Biochemist: The target is UPF0305 protein MK0666 from Methanopyrus kandleri: MLRRDAWRQARFVHPRSYREKILRSLFFALTARINQMRRLDPEEYPEDPIEGYDRFLEIVREYAEDPDYDSPLLLLYESLSAAYAIFLRGEPVHPPGTEFPGVGKVRRTDDCYYCPIKERREDQPGSFCTLCPAEQDPEVVS

The starting minibinder is: MPKQSALELHEKFGPQEAAIEFLKAIEEYMREKGISDEELDEEVREALEKYVPGPKFKREELKQ

Predicted complex (target, then binder):
Amino acid sequence: MLRRDAWRQARFVHPRSYREKILRSLFFALTARINQMRRLDPEEYPEDPIEGYDRFLEIVREYAEDPDYDSPLLLLYESLSAAYAIFLRGEPVHPPGTEFPGVGKVRRTDDCYYCPIKERREDQPGSFCTLCPAEQDPEVVS
Amino acid sequence: MPKQSALELHEKFGPQEAAIEFLKAIEEYMREKGISDEELDEEVREALEKYVPGPKFKREELKQ
């Protein structure tokens, strides 16, 4: 336990480059969702029909069938954290506070979530952004 | 684990149960490979680095 905590802390102490900073940000966002799922009480799940789930499955299938994407473990992690955020929490795929260096951060206001990269990402193949509840941040130049 | 595992998990269980089944699958994966939590985290990080776009410094698209 202590060794695991120290290892995680050491990995986030000093981002050395733009690439390392964005990787650190996205890895933290992903593992934060996984840790949230470990603590979920099944009785907290929504009872209403899940809108958009058919489209979500189409996106996961696109990755599963993509010959240039060969990481079963990452697909499990990303698809699970996205489904949890979107369908069980109604939250952005990337949690508030997630930083996209040089672009902006995912932010929450009283009314909604804003994502700095939604317009750049939502038309790309295999993107979960069309299902994400965050809107494009109007203060970020697309 | 097979590349299709994620799709099959989501189709079979749906979003409500998939989280629980995912955690079971990960525990079994770790047991079968004989790896620690730290080693699993490193596998995930390495995979993420491979498929997350880096800084864009080339002409058109800087996907690496």

Structural biologist: All the structures and binding effects here are computed predictions, not measurements.

Biochemist: Is a binder with leucine in place of Met1, tryptophan in place of Leu7, glutamine in place of Glu43 and glutamate in place of Gly54 likely to bind less well?

Structural biologist: No, the prediction is neutral, so the starting design remains the current lead. Leu1 keeps methionine's contacts with target Pro72, Leu73 and Leu76, and Trp7 keeps leucine's with target Val60 and Arg61. Gln43 eases off target Leu73, and Glu54 finds no lasting partner.

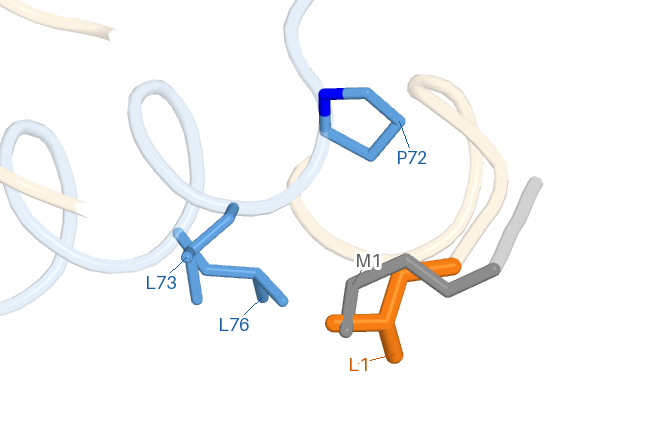
Leucine (orange) in place of binder Met1 (gray), with target Pro72, Leu73 and Leu76 (blue). Throughout, dashed lines are the polar contacts of just the one model drawn; the text counts only contacts that most of the models share.

Biochemist: Explain what valine in place of Ala6 does.

Structural biologist: It enhances predicted binding and becomes the current lead. Both residues sit in the first helix against target Leu75 and Leu76, but valine's larger hydrophobic side chain probably fills that space better. Nearby, binder Lys3 gains a hydrogen bond to the backbone of target Tyr63.

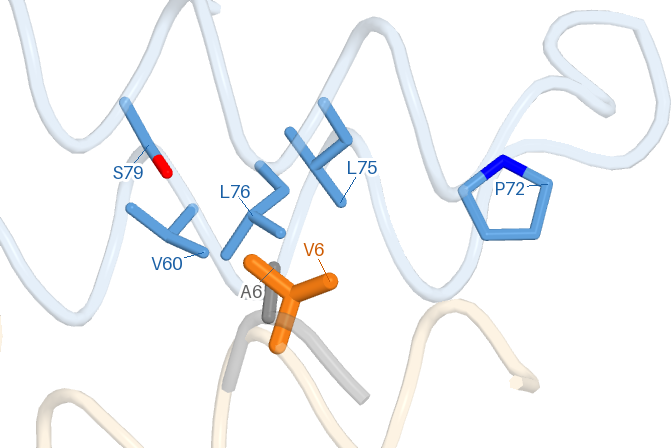
Valine in place of Ala6, with target Leu75 and Leu76.

Biochemist: I need something at least as good as the current lead. Does threonine in place of Glu11, with tryptophan in place of both Leu40 and Phe57 and isoleucine in place of Arg45, clear that bar?

Structural biologist: No, it is predicted to fall far short. Thr11 loses the salt bridge to target Arg61. Trp40 stays on target Leu73, Ile45 trades target Leu23 for Trp7 and Arg11, and Trp57 adds target Phe100 and Ile117. The binder shifts, and its Leu48 leaves target Leu23 and Leu26. No single substitution can be blamed.

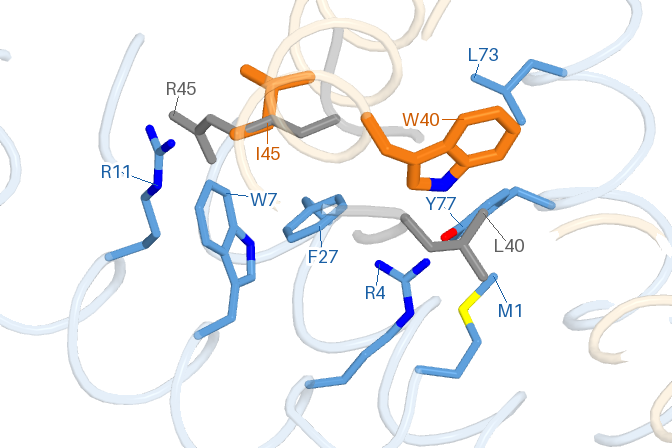
Isoleucine in place of Arg45 and tryptophan in place of Leu40, with target Trp7, Arg11, Phe27 and Leu73.

Biochemist: Can I order lysine in place of Gln64 without worrying about losing binding?

Structural biologist: Yes, binding is expected to hold steady. This previously unengaged terminal residue gains a backbone hydrogen bond to target His14, perhaps worth little on a loose tail. The current lead stays.

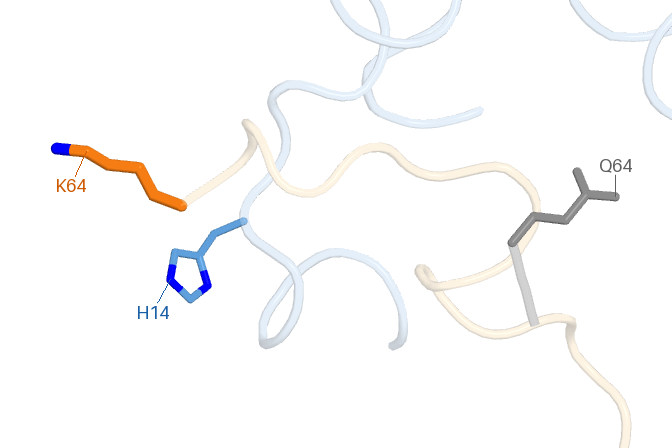
Lysine in place of Gln64, with target His14 and the old binder overlaid on the new pose.

Biochemist: Frankly, is valine in place of His10 bad news?

Structural biologist: Yes, predicted binding suffers, so histidine stays. From the first helix, it rests on target Phe56 and hydrogen bonds to target Ser79. Valine adds contacts with target Leu57, Val60 and Leu80 but cannot make that bond, suggesting that the polar match matters more than extra hydrophobic contact.

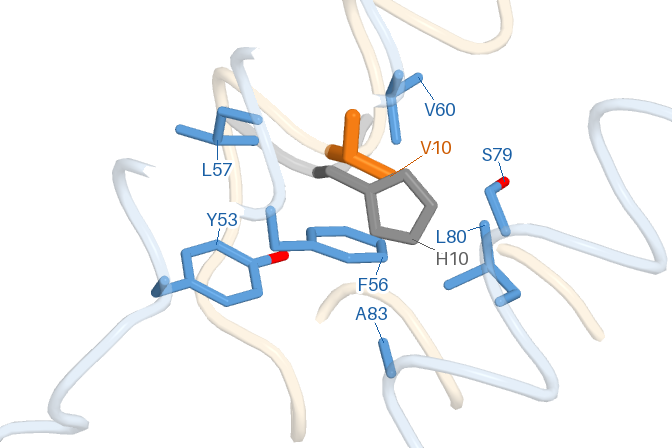
Valine in place of His10, with target Phe56, Val60, Ser79 and Leu80.

Biochemist: Is tyrosine in place of Arg59 likely to be harmful?

Structural biologist: No, it is modelled as neutral and isn't kept. Arginine has no regular partner in the binder's tail, whereas tyrosine lies against target Tyr18, Ile22, Phe100 and Ile117 and hydrogen bonds to target Arg121. Binder Lys50 and Tyr51 lose polar links to target Asp70, possibly offsetting that.

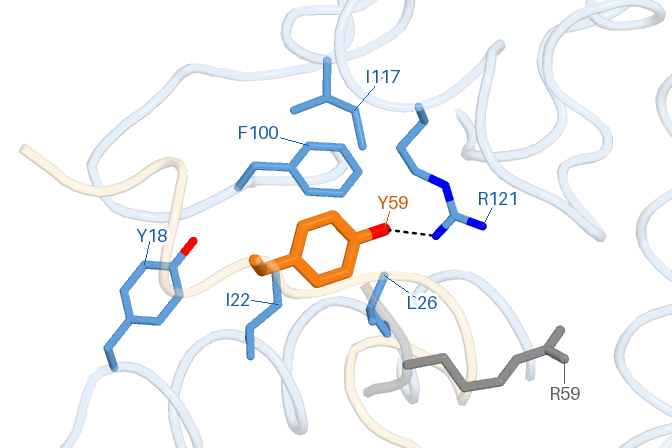
Tyrosine in place of Arg59, with target Tyr18, Phe100 and Arg121 and the old binder overlaid on the new pose.

Biochemist: What does glycine in place of Phe22 do to binding?

Structural biologist: It greatly enhances predicted binding, and this variant becomes the current lead. Phenylalanine in the second helix presses on target Leu76 and Leu80, which glycine only grazes, while binder Tyr29 gains contact with target Leu73. Those contacts don't explain so large a gain, especially as glycine usually destabilizes helices. Perhaps the ring crowds the interface.

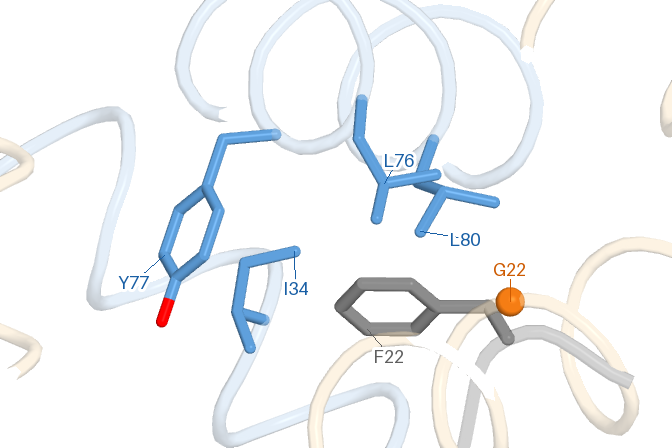
Glycine in place of Phe22, with target Ile34, Leu76, Tyr77 and Leu80.

Biochemist: Take valine in place of Ala19, aspartate in place of Glu27, threonine in place of Gly54 and tyrosine in place of Glu61. Does that measure up to the current lead?

Structural biologist: Yes, it is a predicted match, without replacing it. Val19 settles against target Met37 and Leu40, Asp27 pairs with target Arg38, Thr54 meets target Asp68, and Tyr61 hydrogen bonds to target His94. Losses elsewhere, including binder Tyr29's contact with target Leu73, may cancel these additions.

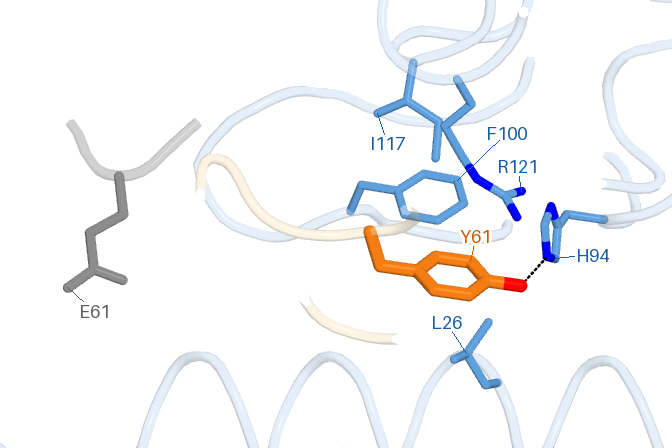
Tyrosine in place of Glu61, with target His94, Phe100 and Arg121 and the old binder overlaid on the new pose.

Biochemist: Could I safely order tryptophan in place of Gly54?

Structural biologist: Yes, computed binding holds steady, though glycine stays. The ring reaches from the tail to target Arg19, Ile22 and Leu23, but binder Leu48 loses that same leucine, so one contact may simply displace another.

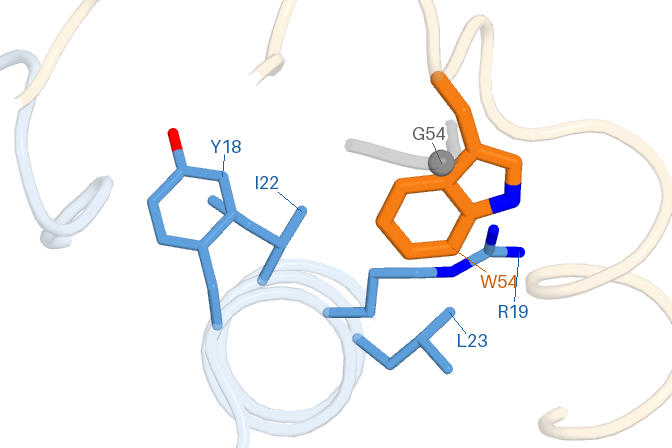
Tryptophan in place of Gly54, with target Arg19, Ile22 and Leu23.

Biochemist: Is threonine in place of Pro2 bad news for binding?

Structural biologist: No, the predicted news is neutral, and the current lead stands. Either residue, just ahead of the first helix, merely brushes target Pro72, so little seems to depend on it.

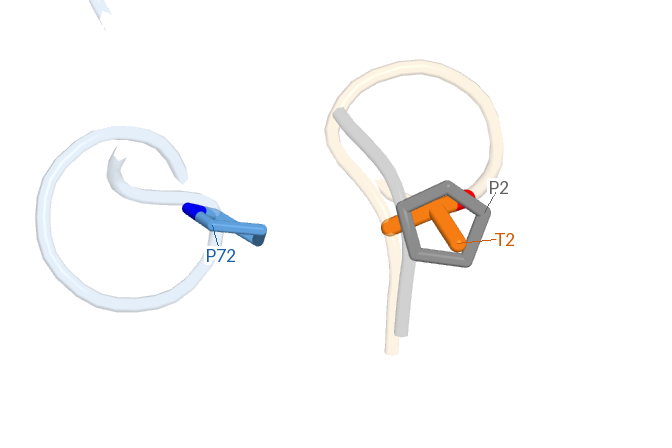
Threonine in place of Pro2, with target Pro72.

Biochemist: Would lysine in place of Glu11, valine in place of Ala19, aspartate in place of Glu27 and tyrosine in place of Glu61 do harm together?

Structural biologist: No, they are predicted to be neutral, leaving the current lead unchanged. Lys11 turns the salt bridge with target Arg61 into a meeting of like charges. Compensation may come from Val19 against target Met37 and Tyr84, Asp27 pairing with target Arg38, or Tyr61 against target Tyr18 and Ile117.

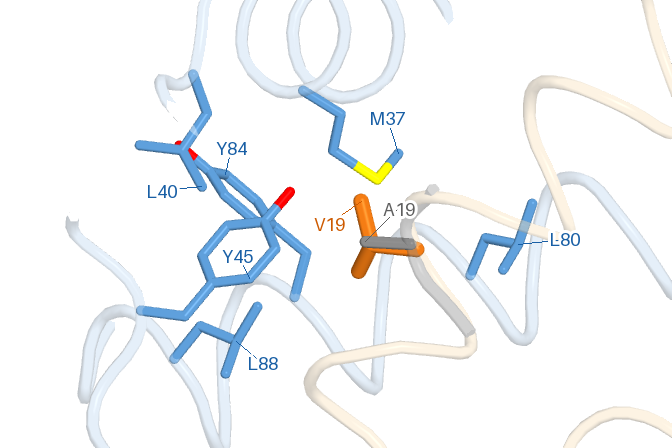
Valine in place of Ala19, with target Met37, Tyr45, Tyr84 and Leu88.

Biochemist: Explain the effect of tyrosine in place of both Lys3 and Leu23, isoleucine in place of Phe57 and glutamate in place of Lys58.

Structural biologist: They impair predicted binding and are dropped. Lys3 hydrogen bonds to the target backbone at Tyr63, Ala64, Asp66 and Tyr69, a job suited to its flexible, amine-tipped side chain. Tyr3 loses that hold, Ile57 gives up phenylalanine's hydrophobic contacts, and the binder shifts. Tyr23 gains a hydrogen bond to target Arg38 and Glu58 a salt bridge to target Arg19. Losing Lys3 is a plausible cause, but it isn't isolated.

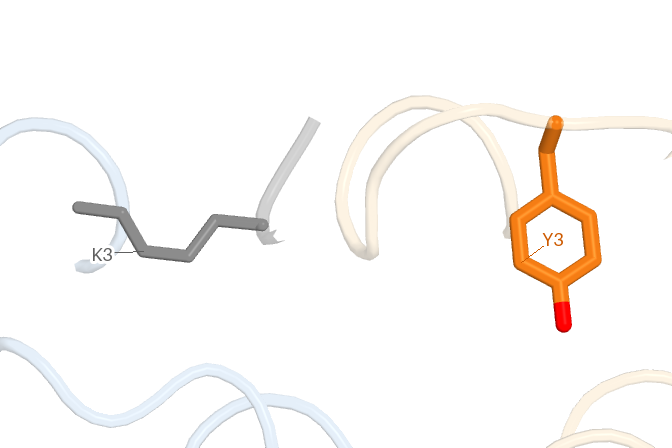
Tyrosine in place of Lys3, with the old binder overlaid on the new pose and no target residue close enough to draw.

Biochemist: Is methionine in place of Arg45 at least as good as the current lead?

Structural biologist: Yes, it ties in the predictions, so arginine stays. Both reach from the third helix to target Phe12, Leu23 and Phe27, suggesting that the long nonpolar stretch matters more than the charge.

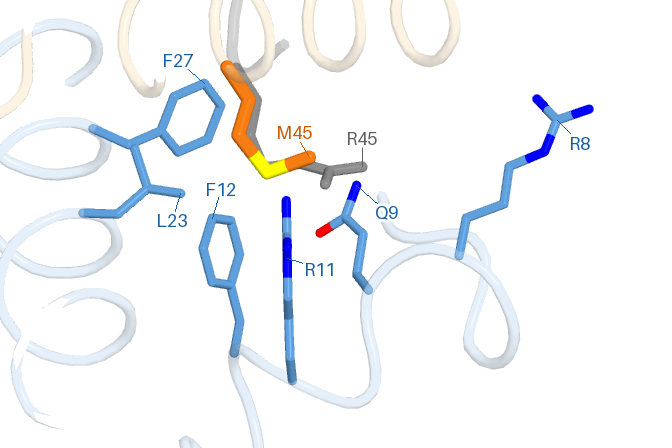
Methionine in place of Arg45, with target Phe12, Leu23 and Phe27.

Biochemist: Can I order aspartate in place of Glu27 alone without losing binding?

Structural biologist: Yes, binding is expected to stay level. In this comparison neither acid on the second helix engages the target consistently, and the current lead is unchanged.

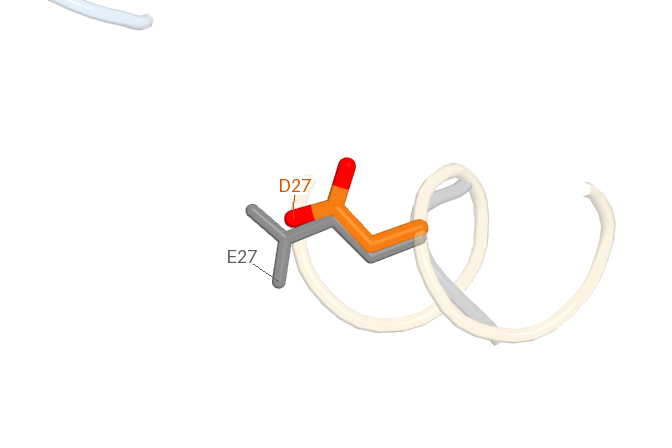
Aspartate in place of Glu27, with no target residue close enough to draw.

Biochemist: Is it bad news to combine threonine in place of Pro2, leucine in place of Gln16, valine in place of Ala19 and aspartate in place of Glu27?

Structural biologist: No, predicted binding rises slightly, making this the current lead. Where glutamine meets target Tyr45, Leu16 also reaches target Leu40, Pro42 and Leu88. Val19 contacts target Met37 and Tyr84, Asp27 pairs with target Arg38, and Thr2 remains peripheral. Fuller hydrophobic coverage by the second helix may help, but the credit belongs to the set.

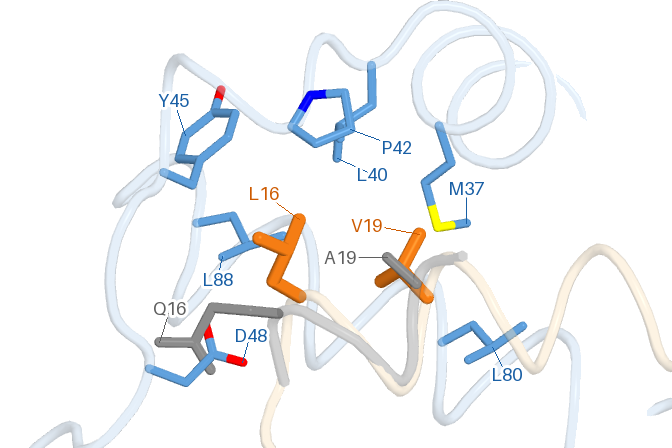
Leucine in place of Gln16 and valine in place of Ala19, with target Met37, Leu40, Pro42, Tyr45 and Leu88.

Biochemist: Is isoleucine in place of Tyr29 likely to hurt?

Structural biologist: No, it is computed to be neutral, and tyrosine stays. The ring leans on target Leu73 from the second helix, while isoleucine only skims it, so that contact appears dispensable.

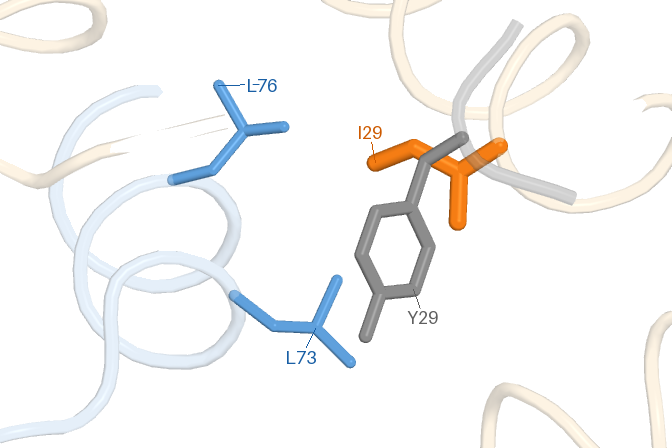
Isoleucine in place of Tyr29, with target Leu73 and Leu76.

Biochemist: What happens with valine in place of Leu16, glutamate in place of Ile20, arginine in place of Lys24 and proline in place of Lys56?

Structural biologist: Predicted binding is essentially unchanged, so none is kept. Val16 retains only target Pro42, which Glu20 touches as isoleucine does. Arg24 stays unengaged, and Pro56 picks up target Phe12. Leucine's broader reach seems unnecessary in this combination.

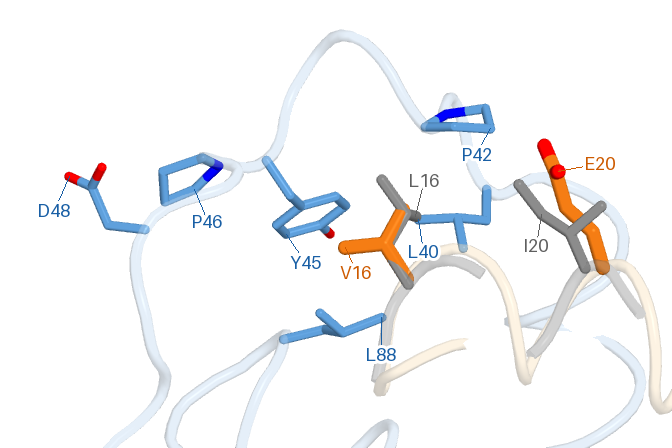
Valine in place of Leu16 and glutamate in place of Ile20, with target Leu40, Pro42 and Tyr45.

Biochemist: Does lysine in place of both Leu16 and Tyr51, with isoleucine in place of both Val19 and Val52, clear the current lead's bar?

Structural biologist: Yes, it is modelled as a match, but isn't carried forward. Lys16 trades some hydrophobic contact for hydrogen bonds to the target backbone at Pro42 and Tyr45, and Ile19 keeps valine's partners. Lys51 loses tyrosine's hydrogen bonds but still lies against target Tyr69 and Leu74, while Ile52 adds target Leu23.

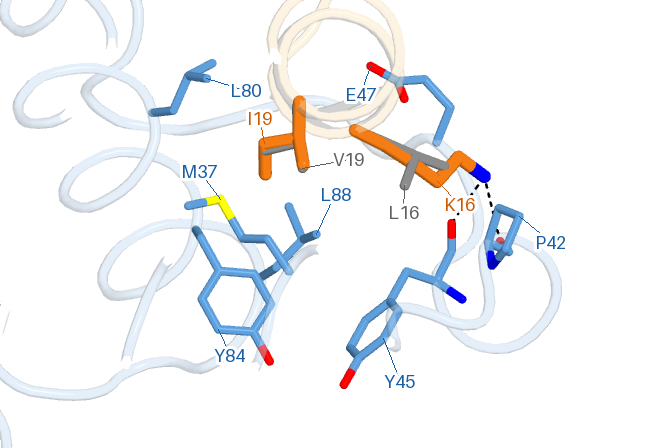
Lysine in place of Leu16 and isoleucine in place of Val19, with target Met37, Pro42, Tyr45 and Tyr84.

Biochemist: Can I order isoleucine in place of Val44 without worry?

Structural biologist: Yes, binding is predicted to hold, and valine stays. Both sit in the third helix against target Phe27, Leu73 and Tyr77, and the extra carbon finds no new partner.

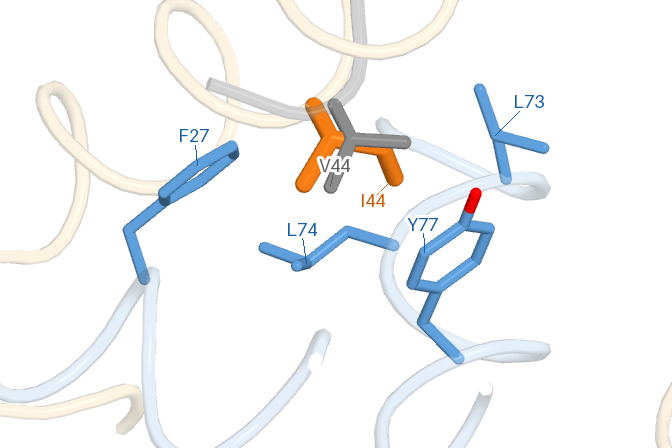
Isoleucine in place of Val44, with target Phe27, Leu73 and Tyr77.

Biochemist: Which variant is best overall?

Structural biologist: The one carrying Thr2, Val6, Leu16, Val19, Gly22 and Asp27. It is predicted to bind far better than the start, with a confidently modelled interface: MTKQSVLELHEKFGPLEAVIEGLKAIDEYMREKGISDEELDEEVREALEKYVPGPKFKREELKQ

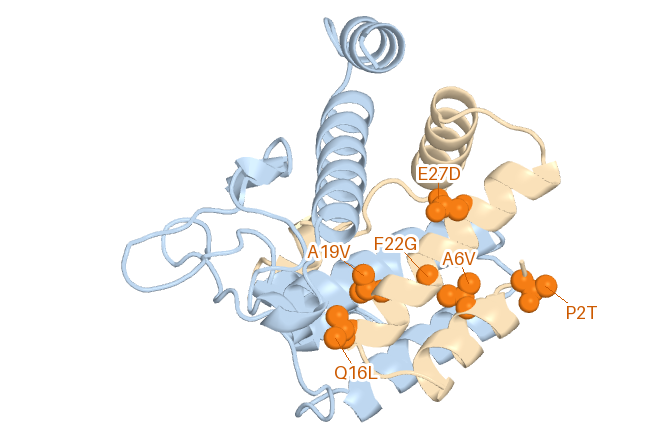
The final complex, with the target pale blue, the binder pale orange and side chains that differ from the start as orange spheres.

Biochemist: So what does this target want from a binder?

Structural biologist: The predictions most clearly favor glycine over phenylalanine at binder position 22, facing target Leu76 and Leu80, valine over alanine at 6, against target Leu75 and Leu76, and a hydrogen-bonding histidine at 10, beside target Ser79. More tentatively, they favor Lys3 for gripping the target backbone, and aliphatic residues at 16 and 19 together with aspartate at 27 near target Arg38, though 16 also accepts lysine.

On the third helix, the best model places hydrophobic Val44 and Leu48 around target Phe27, and position 45 takes either arginine or methionine. Avoid phenylalanine at 22, valine at 10, and combinations that dislodge binder Lys3 or Leu48. Extra contacts from the binder's tail bring no clear predicted gain.